A phenylalanine lies on a helical face of the target, a DUF3791 domain-containing protein from Treponema primitia, in a nonpolar patch bordered by charged side chains. A 68-residue minibinder meets this face mainly through its second helix.

Target sequence: MSDTHPKQADLESLRKESLEKDIIAIIANKANIDVRVAMDIYFHSSLSVQIDGGVYGIQYLDARYLADDLMENESELFAKLVD

Starting binder: SREGERLLAAVVAGFERLIEESDNPEVVQAARSALRIGRIFASFGIPAMETYEALLPLYRATVALHRQ

Predicted complex (target, then binder):
Amino acid sequence: MSDTHPKQADLESLRKESLEKDIIAIIANKANIDVRVAMDIYFHSSLSVQIDGGVYGIQYLDARYLADDLMENESELFAKLVD
Amino acid sequence: SREGERLLAAVVAGFERLIEESDNPEVVQAARSALRIGRIFASFGIPAMETYEALLPLYRATVALHRQ
Repeated sequence: MSDTHPKQADLESLRKESLEKDIIAIIANKANIDVRVAMDIYFHSSLSVQIDGGVYGIQYLDARYLADDLMENESELFAKLVD
Repeated sequence: SREGERLLAAVVAGFERLIEESDNPEVVQAARSALRIGRIFASFGIPAMETYEALLPLYRATVALHRQ
């Protein structure tokens, strides 16, 4: 195993991961769902692709705003939770 | 110690090898994204076997891309 590079991640990488963790926690709370379900929703979202590779501006936005944006703009991802 | 930990370590090493060896930016990007997903799973305390099961199909897809 040679994963010493993740321990040397720069401040930008740490900021993105903290932001993503916060978004996942917020949507889990607001939708009253398990974190595993929230992770599945988040990692299937367009928002996650934008944060991971989408560079300027989006990672400076507040996690609560982005979580609300995800729930409103990609609400179809949440529709599978309740029948 | 546990089977899940060994399997996760193996798939992580596989992604790291792809990053080091591939000259295809799509392969490198996919591998880095998968490792980031795995770290987020770990931060929420997801067991290694479950993390491995989530990462394995990503690894297979990334290898297929690399071989094209």

All structures and binding effects described here are computed predictions, not laboratory measurements. Each variant makes replacements in the reference, the best binder so far, and is compared with it.

## Variant 1

Problem: Binder E50, in the third helix, packs against target R36 and forms a salt bridge with it. May I ask whether E to F at position 50 is bad news for binding?

Solution: Yes, the prediction is bad news, and E50 stays. The variant has no reliable placement on the target, plausibly because a neutral ring cannot supply the charge that pairs with arginine.

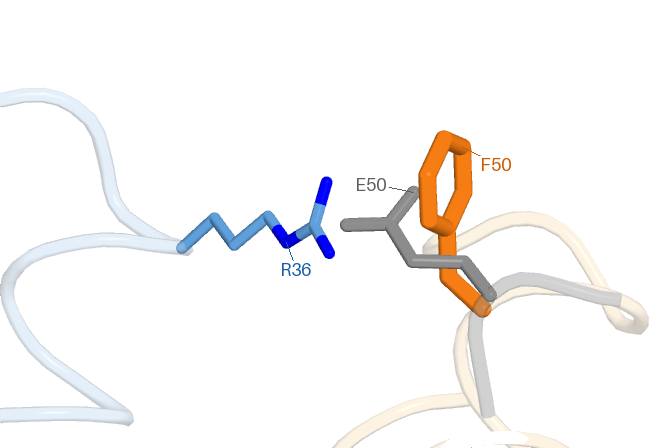
E to F at position 50 beside target R36, with the old side chain gray, the new one orange and target residues blue. Throughout, dashed lines are the polar contacts of just the one model drawn; the text counts only contacts that most of the models share.

## Variant 2

Problem: Binder F44, in the second helix, rests against target K21, I24, V35 and M39. Is F to L at position 44 a gain, a loss or neutral for binding?

Solution: A predicted loss, so F44 stays. The binder's placement becomes uncertain. Leucine is also nonpolar, but may be too small to span this patch.

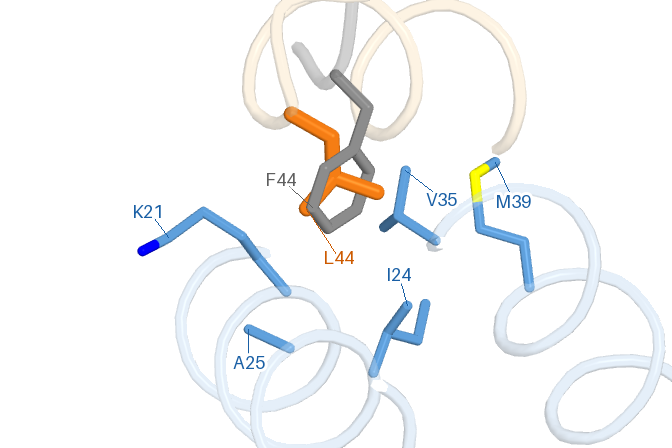
F to L at position 44, with target K21, I24, A25, V35 and M39.

## Variant 3

Problem: Along the second helix, binder I37, F41 and S43 touch target F43, M39 and K21, respectively. What happens to affinity with I to M at position 37, F to I at position 41 and S to D at position 43?

Solution: Predicted affinity falls, and the reference stands. No dependable complex emerges, and the blame cannot be divided among the three replacements.

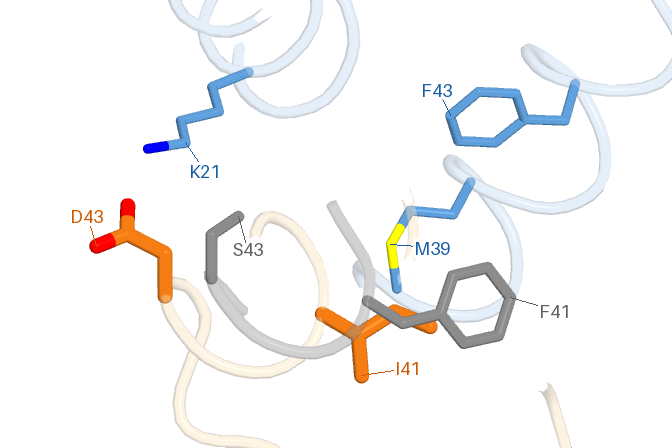
S to D at position 43 and F to I at position 41, with target K21, M39 and F43.

## Variant 4

Problem: Binder L7, in the first helix, has no consistent contact with the target. Does L to K at position 7 make the binder stickier?

Solution: Yes, it is predicted to be far stickier, and becomes the reference. K7 makes no lasting target contact either, so direct contacts do not explain the gain. Lysine may act indirectly, through the binder's own fold or charge.

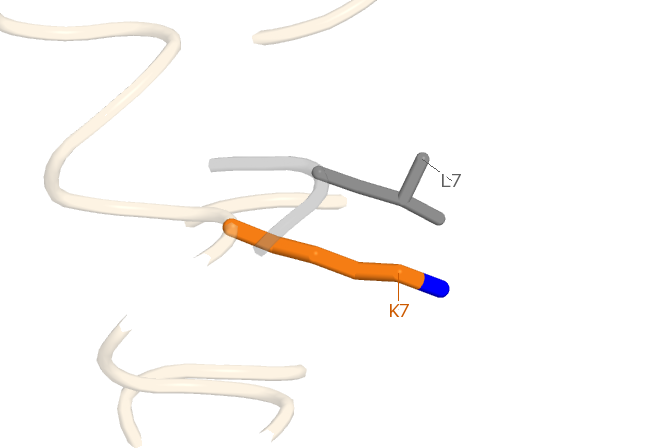
L to K at position 7, with no target residue close enough to draw.

## Variant 5

Problem: In the second helix, binder R36 touches target E17 and forms salt bridges with E20 and D52. Binder R39 pairs with target E17, and binder F41 touches target M39. Are R to A at position 36, R to K at position 39 and F to H at position 41 bad news?

Solution: Yes, modelled binding weakens, and none is kept. Binder A36 only grazes target E17, while K39 and H41 keep their predecessors' partners and binder S33 gains a hydrogen bond to target D52. Losing the salt bridges at position 36 may contribute, though no replacement is isolated here.

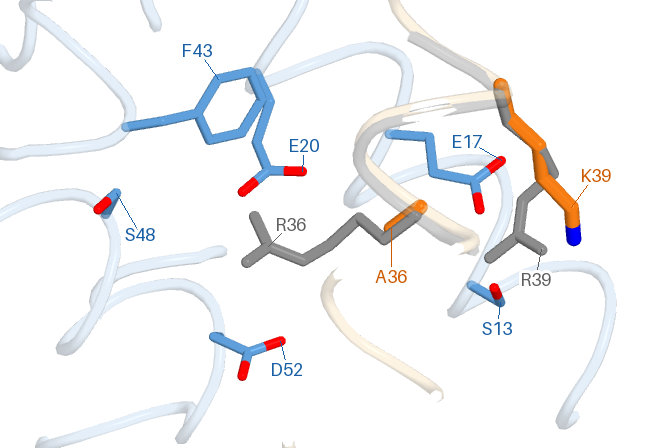
R to A at position 36 and R to K at position 39, with target E17, E20 and D52.

## Variant 6

Problem: Binder R39 and E50 pair with target E17 and R36, while binder F44 covers the patch around target I24. Do R to A at position 39, F to N at position 44 and E to Y at position 50 count as gain, loss or neutral?

Solution: A large predicted loss, and the reference stands. No trustworthy complex forms, perhaps because charge pairing and nonpolar bulk disappear together.

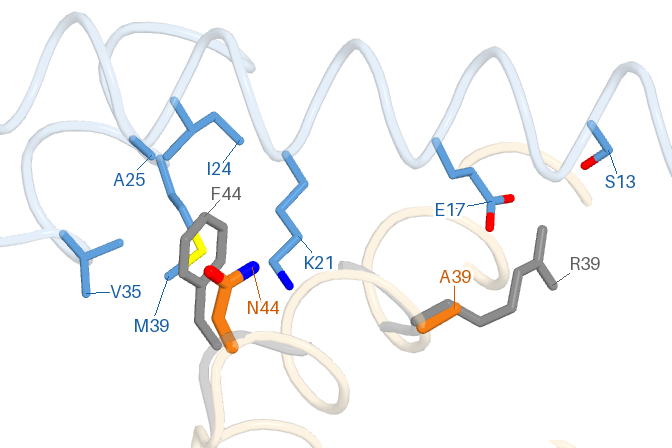
F to N at position 44 and R to A at position 39, overlaid on the earlier pose, with target E17, K21, I24 and V35.

## Variant 7

Problem: Binder R39 pairs with target E17, and binder S43 and F44 both touch target K21. How does affinity respond to R to Q at position 39, S to K at position 43 and F to Y at position 44?

Solution: Computed affinity falls sharply, and the variant is dropped. Its placement is unresolved. Repulsion from target K21 or a hydroxyl in the nonpolar patch could contribute.

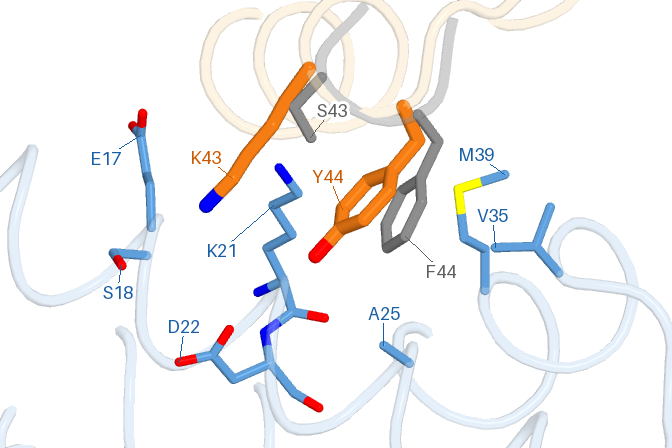
F to Y at position 44 and S to K at position 43, overlaid on the earlier pose, with target K21, A25, V35 and M39.

## Variant 8

Problem: Binder R36 and R39 engage the target's acidic residues, and binder I40 lies against target E20 and F43. Do R to A at position 36, R to F at position 39 and I to V at position 40 make the binder stickier?

Solution: No, it is predicted to be far less sticky, and is discarded. No reliable contacts can be read, but removing two positive charges probably suits this acidic surface poorly.

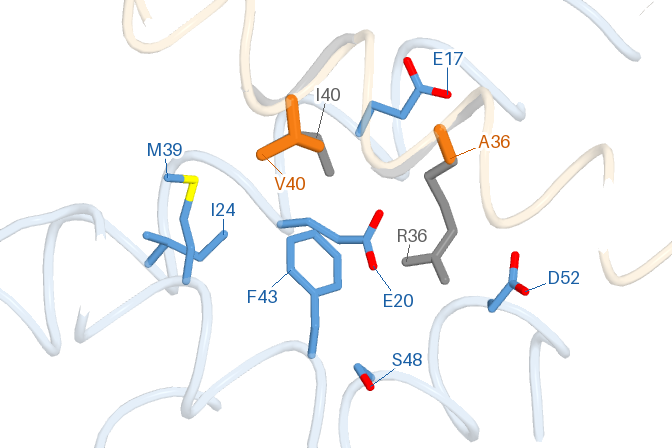
R to A at position 36 and I to V at position 40, overlaid on the earlier pose, with target E17, E20, F43 and D52.

## Variant 9

Problem: Binder F41 leans on target M39. May I ask whether F to L at position 41 is bad news?

Solution: Yes, very bad news for predicted binding, so F41 stays. The binder finds no convincing placement. Branched leucine may fit this space poorly despite being nonpolar.

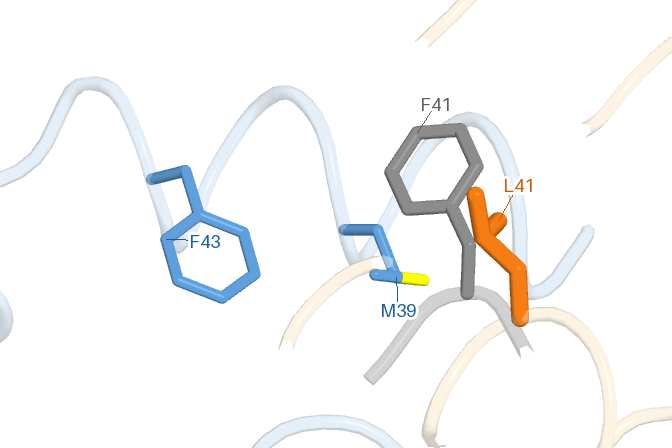
F to L at position 41, with target M39 and F43.

## Variant 10

Problem: Binder R39 both packs against target E17 and forms a salt bridge with it. Is R to K at position 39 a gain, a loss or neutral?

Solution: A large computed loss, and R39 stays. K39 keeps the salt bridge but loses the packing, which suggests that close fit against target E17 matters more than charge alone.

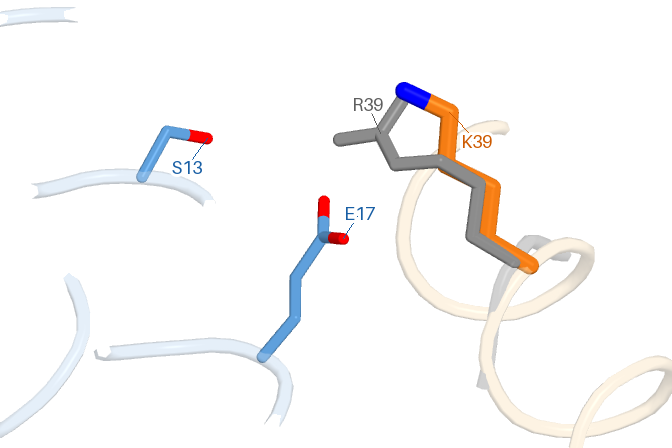
R to K at position 39, with target S13 and E17.

## Variant 11

Problem: Binder R36 sits among target E17, E20 and D52. What happens to affinity with R to D at position 36?

Solution: Predicted affinity drops steeply, and the reference stands. No credible complex emerges. Aspartate is short and negative, so it probably trades salt bridges for repulsion.

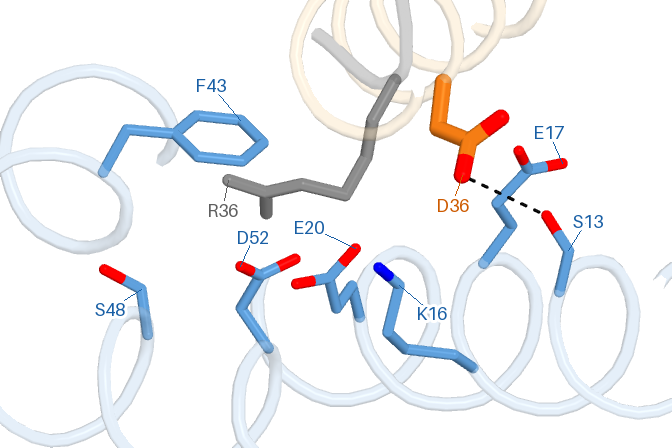
R to D at position 36, with target K16, E17, E20 and D52.

## Variant 12

Problem: Binder I46, in the loop after the second helix, touches target R36 and M39. Does I to F at position 46 make the binder stickier?

Solution: No, it is modelled as less sticky, and I46 stays. F46 keeps both partners and also reaches target V35, so the contacts do not explain the loss. The bulkier ring might strain the loop.

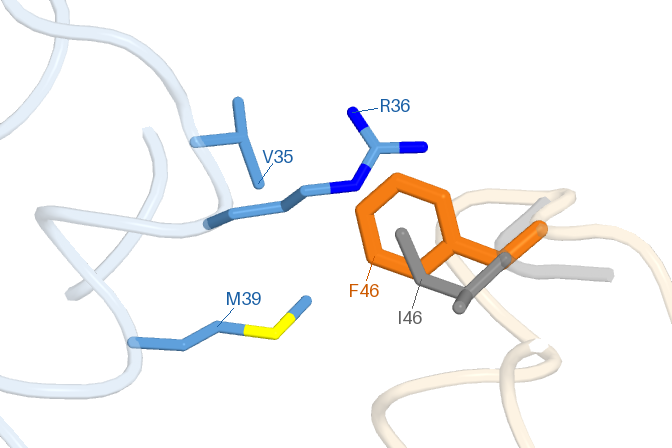
I to F at position 46, with target V35, R36 and M39.

## Variant 13

Problem: Binder R36 and R39 pair with target acids, and binder F44 covers the patch around target I24. Are R to E at position 36, R to L at position 39 and F to Y at position 44 bad news?

Solution: Yes, expected binding is far weaker, and none is kept. The placement is uncertain. Reversing a charge beside the acids is a plausible cause, although the other replacements may share the blame.

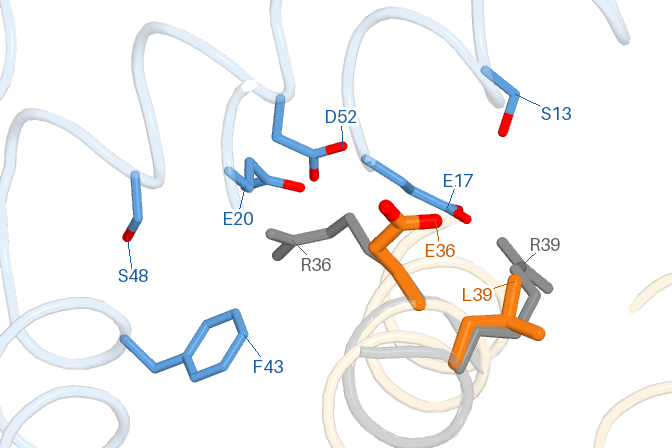
R to E at position 36 and R to L at position 39, overlaid on the earlier pose, with target E17, E20 and D52.

## Variant 14

Problem: Binder R36 forms salt bridges with target E20 and D52. Which label fits R to Y at position 36: gain, loss or neutral?

Solution: Loss, and a large one in the prediction, so arginine stays. The binder has no dependable placement. Tyrosine offers bulk and a hydrogen bond donor, but these apparently cannot stand in for a flexible, positive side chain.

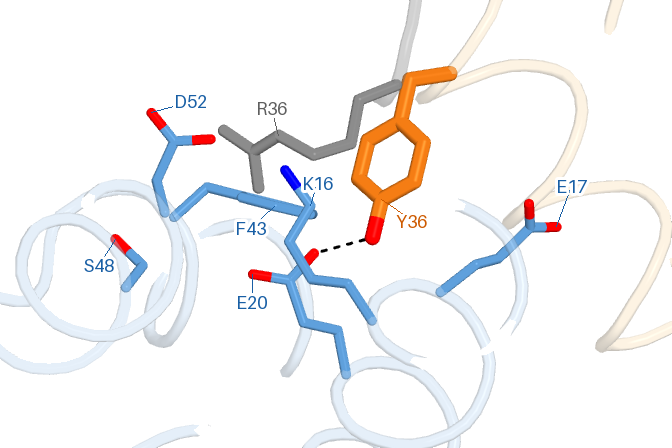
R to Y at position 36, with target E17, E20, F43 and D52.

## Variant 15

Problem: Binder A61, in the third helix, makes no lasting target contact. What happens to affinity with A to R at position 61?

Solution: Predicted affinity holds about steady, and the reference is unchanged. R61 also finds no regular partner on the target, which probably explains the small effect.

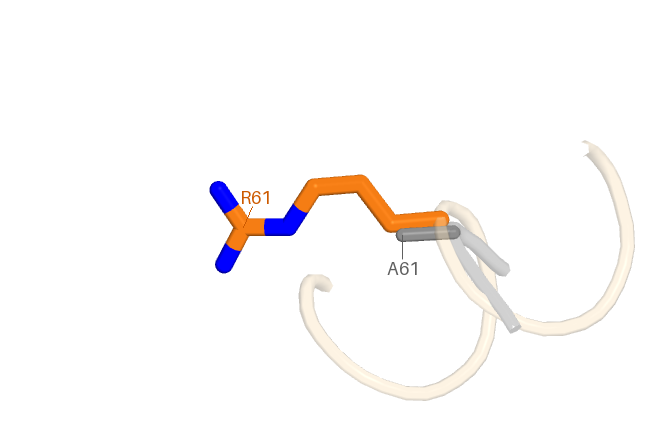
A to R at position 61, with no target residue close enough to draw.

## Variant 16

Problem: Binder S33, in the second helix, only brushes target D52. Does S to K at position 33 make the binder stickier?

Solution: Yes, it is predicted to be stickier, and K33 joins K7 in the reference. K33 packs against target D52, while binder R36 gives up its own packing there. Lysine's reach and charge likely suit this acidic edge, although it shows no salt bridge.

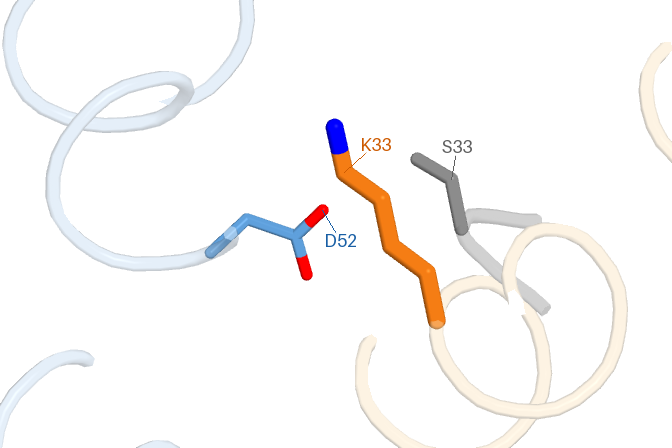
S to K at position 33, with target D52.

## Variant 17

Problem: Binder R39 now hydrogen bonds to target S13, besides its packing and salt bridge with target E17. May I ask whether R to N at position 39 is bad news?

Solution: No, the prediction is neither good nor bad, and the reference stands. N39 packs against target E17 and hydrogen bonds to it. Unlike lysine on an earlier reference, it preserves the packing, which may make the charge dispensable.

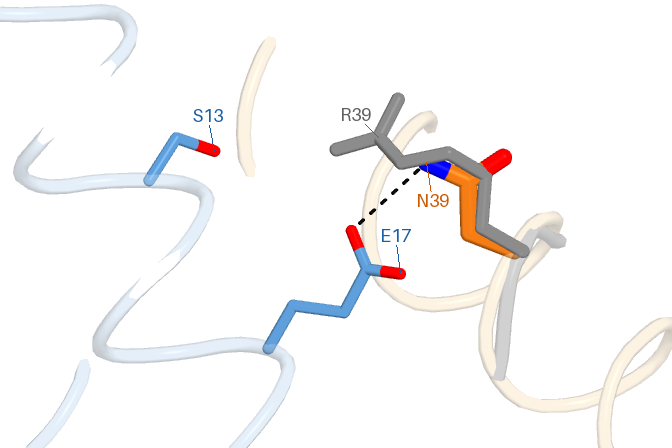
R to N at position 39, with target S13 and E17.

## Variant 18

Problem: Binder R39 meets target S13 and E17, binder F41 touches target M39, and binder A61 has no steady partner. Are R to N at position 39, F to M at position 41 and A to R at position 61 together a gain, a loss or neutral?

Solution: A large predicted gain, and all three enter the reference. N39 packs against and hydrogen bonds to target E17, M41 rests on target M39, and R61 still lacks a target partner. Binder K33 shifts from target D52 to F43, and binder I40 gains contact with target M39 as binder I46 loses it.

Flexible methionine may let the helix settle differently. The other two replacements are roughly neutral alone, but methionine is not tested by itself, so the credit belongs to the combination.

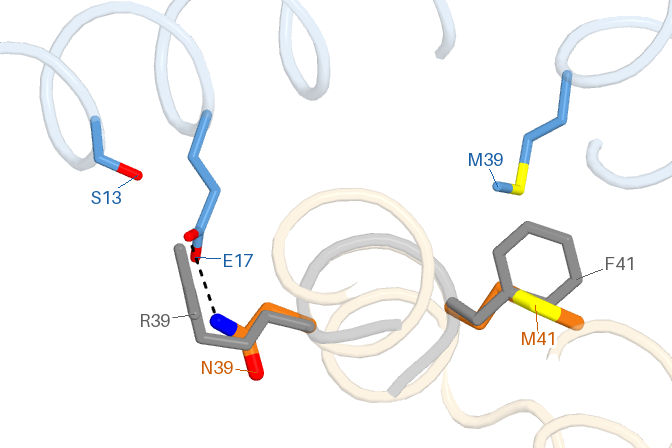
R to N at position 39 and F to M at position 41, with target S13, E17 and M39.

## Variant 19

Problem: Binder R36 now lies against target K16 and E17, with salt bridges to target E20 and D52. What happens to affinity with R to F at position 36?

Solution: Computed affinity falls sharply, and arginine stays. No reliable complex appears. As with tyrosine, an uncharged ring probably leaves the acids without a suitable partner.

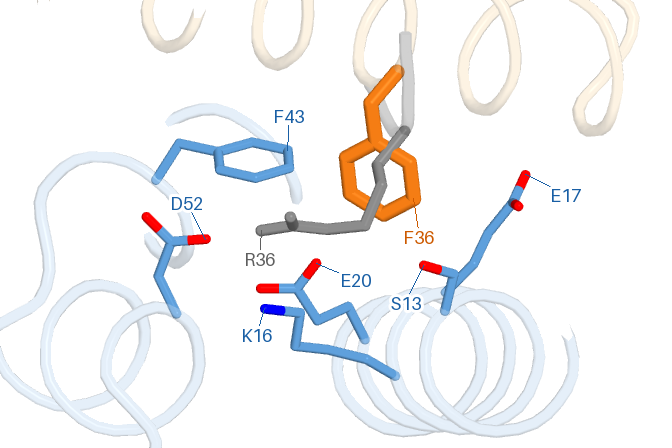
R to F at position 36, with target K16, E17, E20 and D52.

## What the predictions favor

The best design is variant 18, predicted to bind far better than the start. It carries L to K at position 7, S to K at position 33, R to N at position 39, F to M at position 41 and A to R at position 61.

Final binder: SREGERKLAAVVAGFERLIEESDNPEVVQAARKALRIGNIMASFGIPAMETYEALLPLYRRTVALHRQ

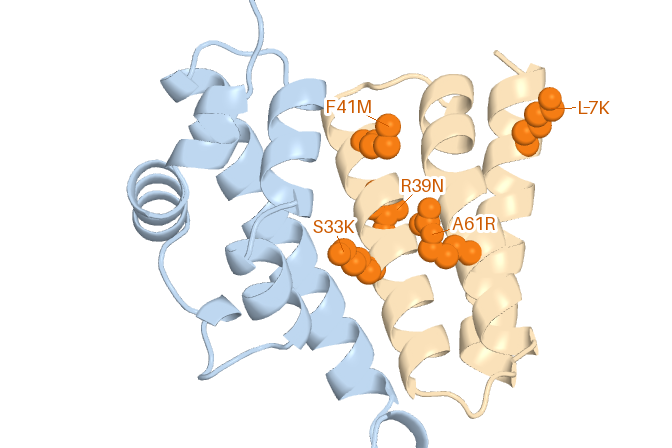
The final complex, with the target pale blue, the binder pale orange and side chains that differ from the start as orange spheres.

On the target's acidic side, the predictions favor arginine at binder position 36, bridging target E20 and D52. Position 39 suits asparagine or arginine, which both pack against target E17 and make a polar bond to it. Lysine is preferred to serine at position 33, and binder Q29, never varied, hydrogen bonds to target D52.

On the nonpolar side, they favor binder F44 against target K21, I24, A25 and V35. Binder I37 covers target F43, while binder I40 and M41 meet target M39, though none of these three is tested alone. Binder I46 and E50 hold target R36 through packing and a salt bridge. Away from the interface, lysine is favored at binder position 7.

The predictions argue against acidic or aromatic residues at binder position 36, lysine at 39, leucine at 41 or 44, and phenylalanine at 46 or 50. Even a replacement that keeps the same charge or nonpolar character appears to need a matching shape.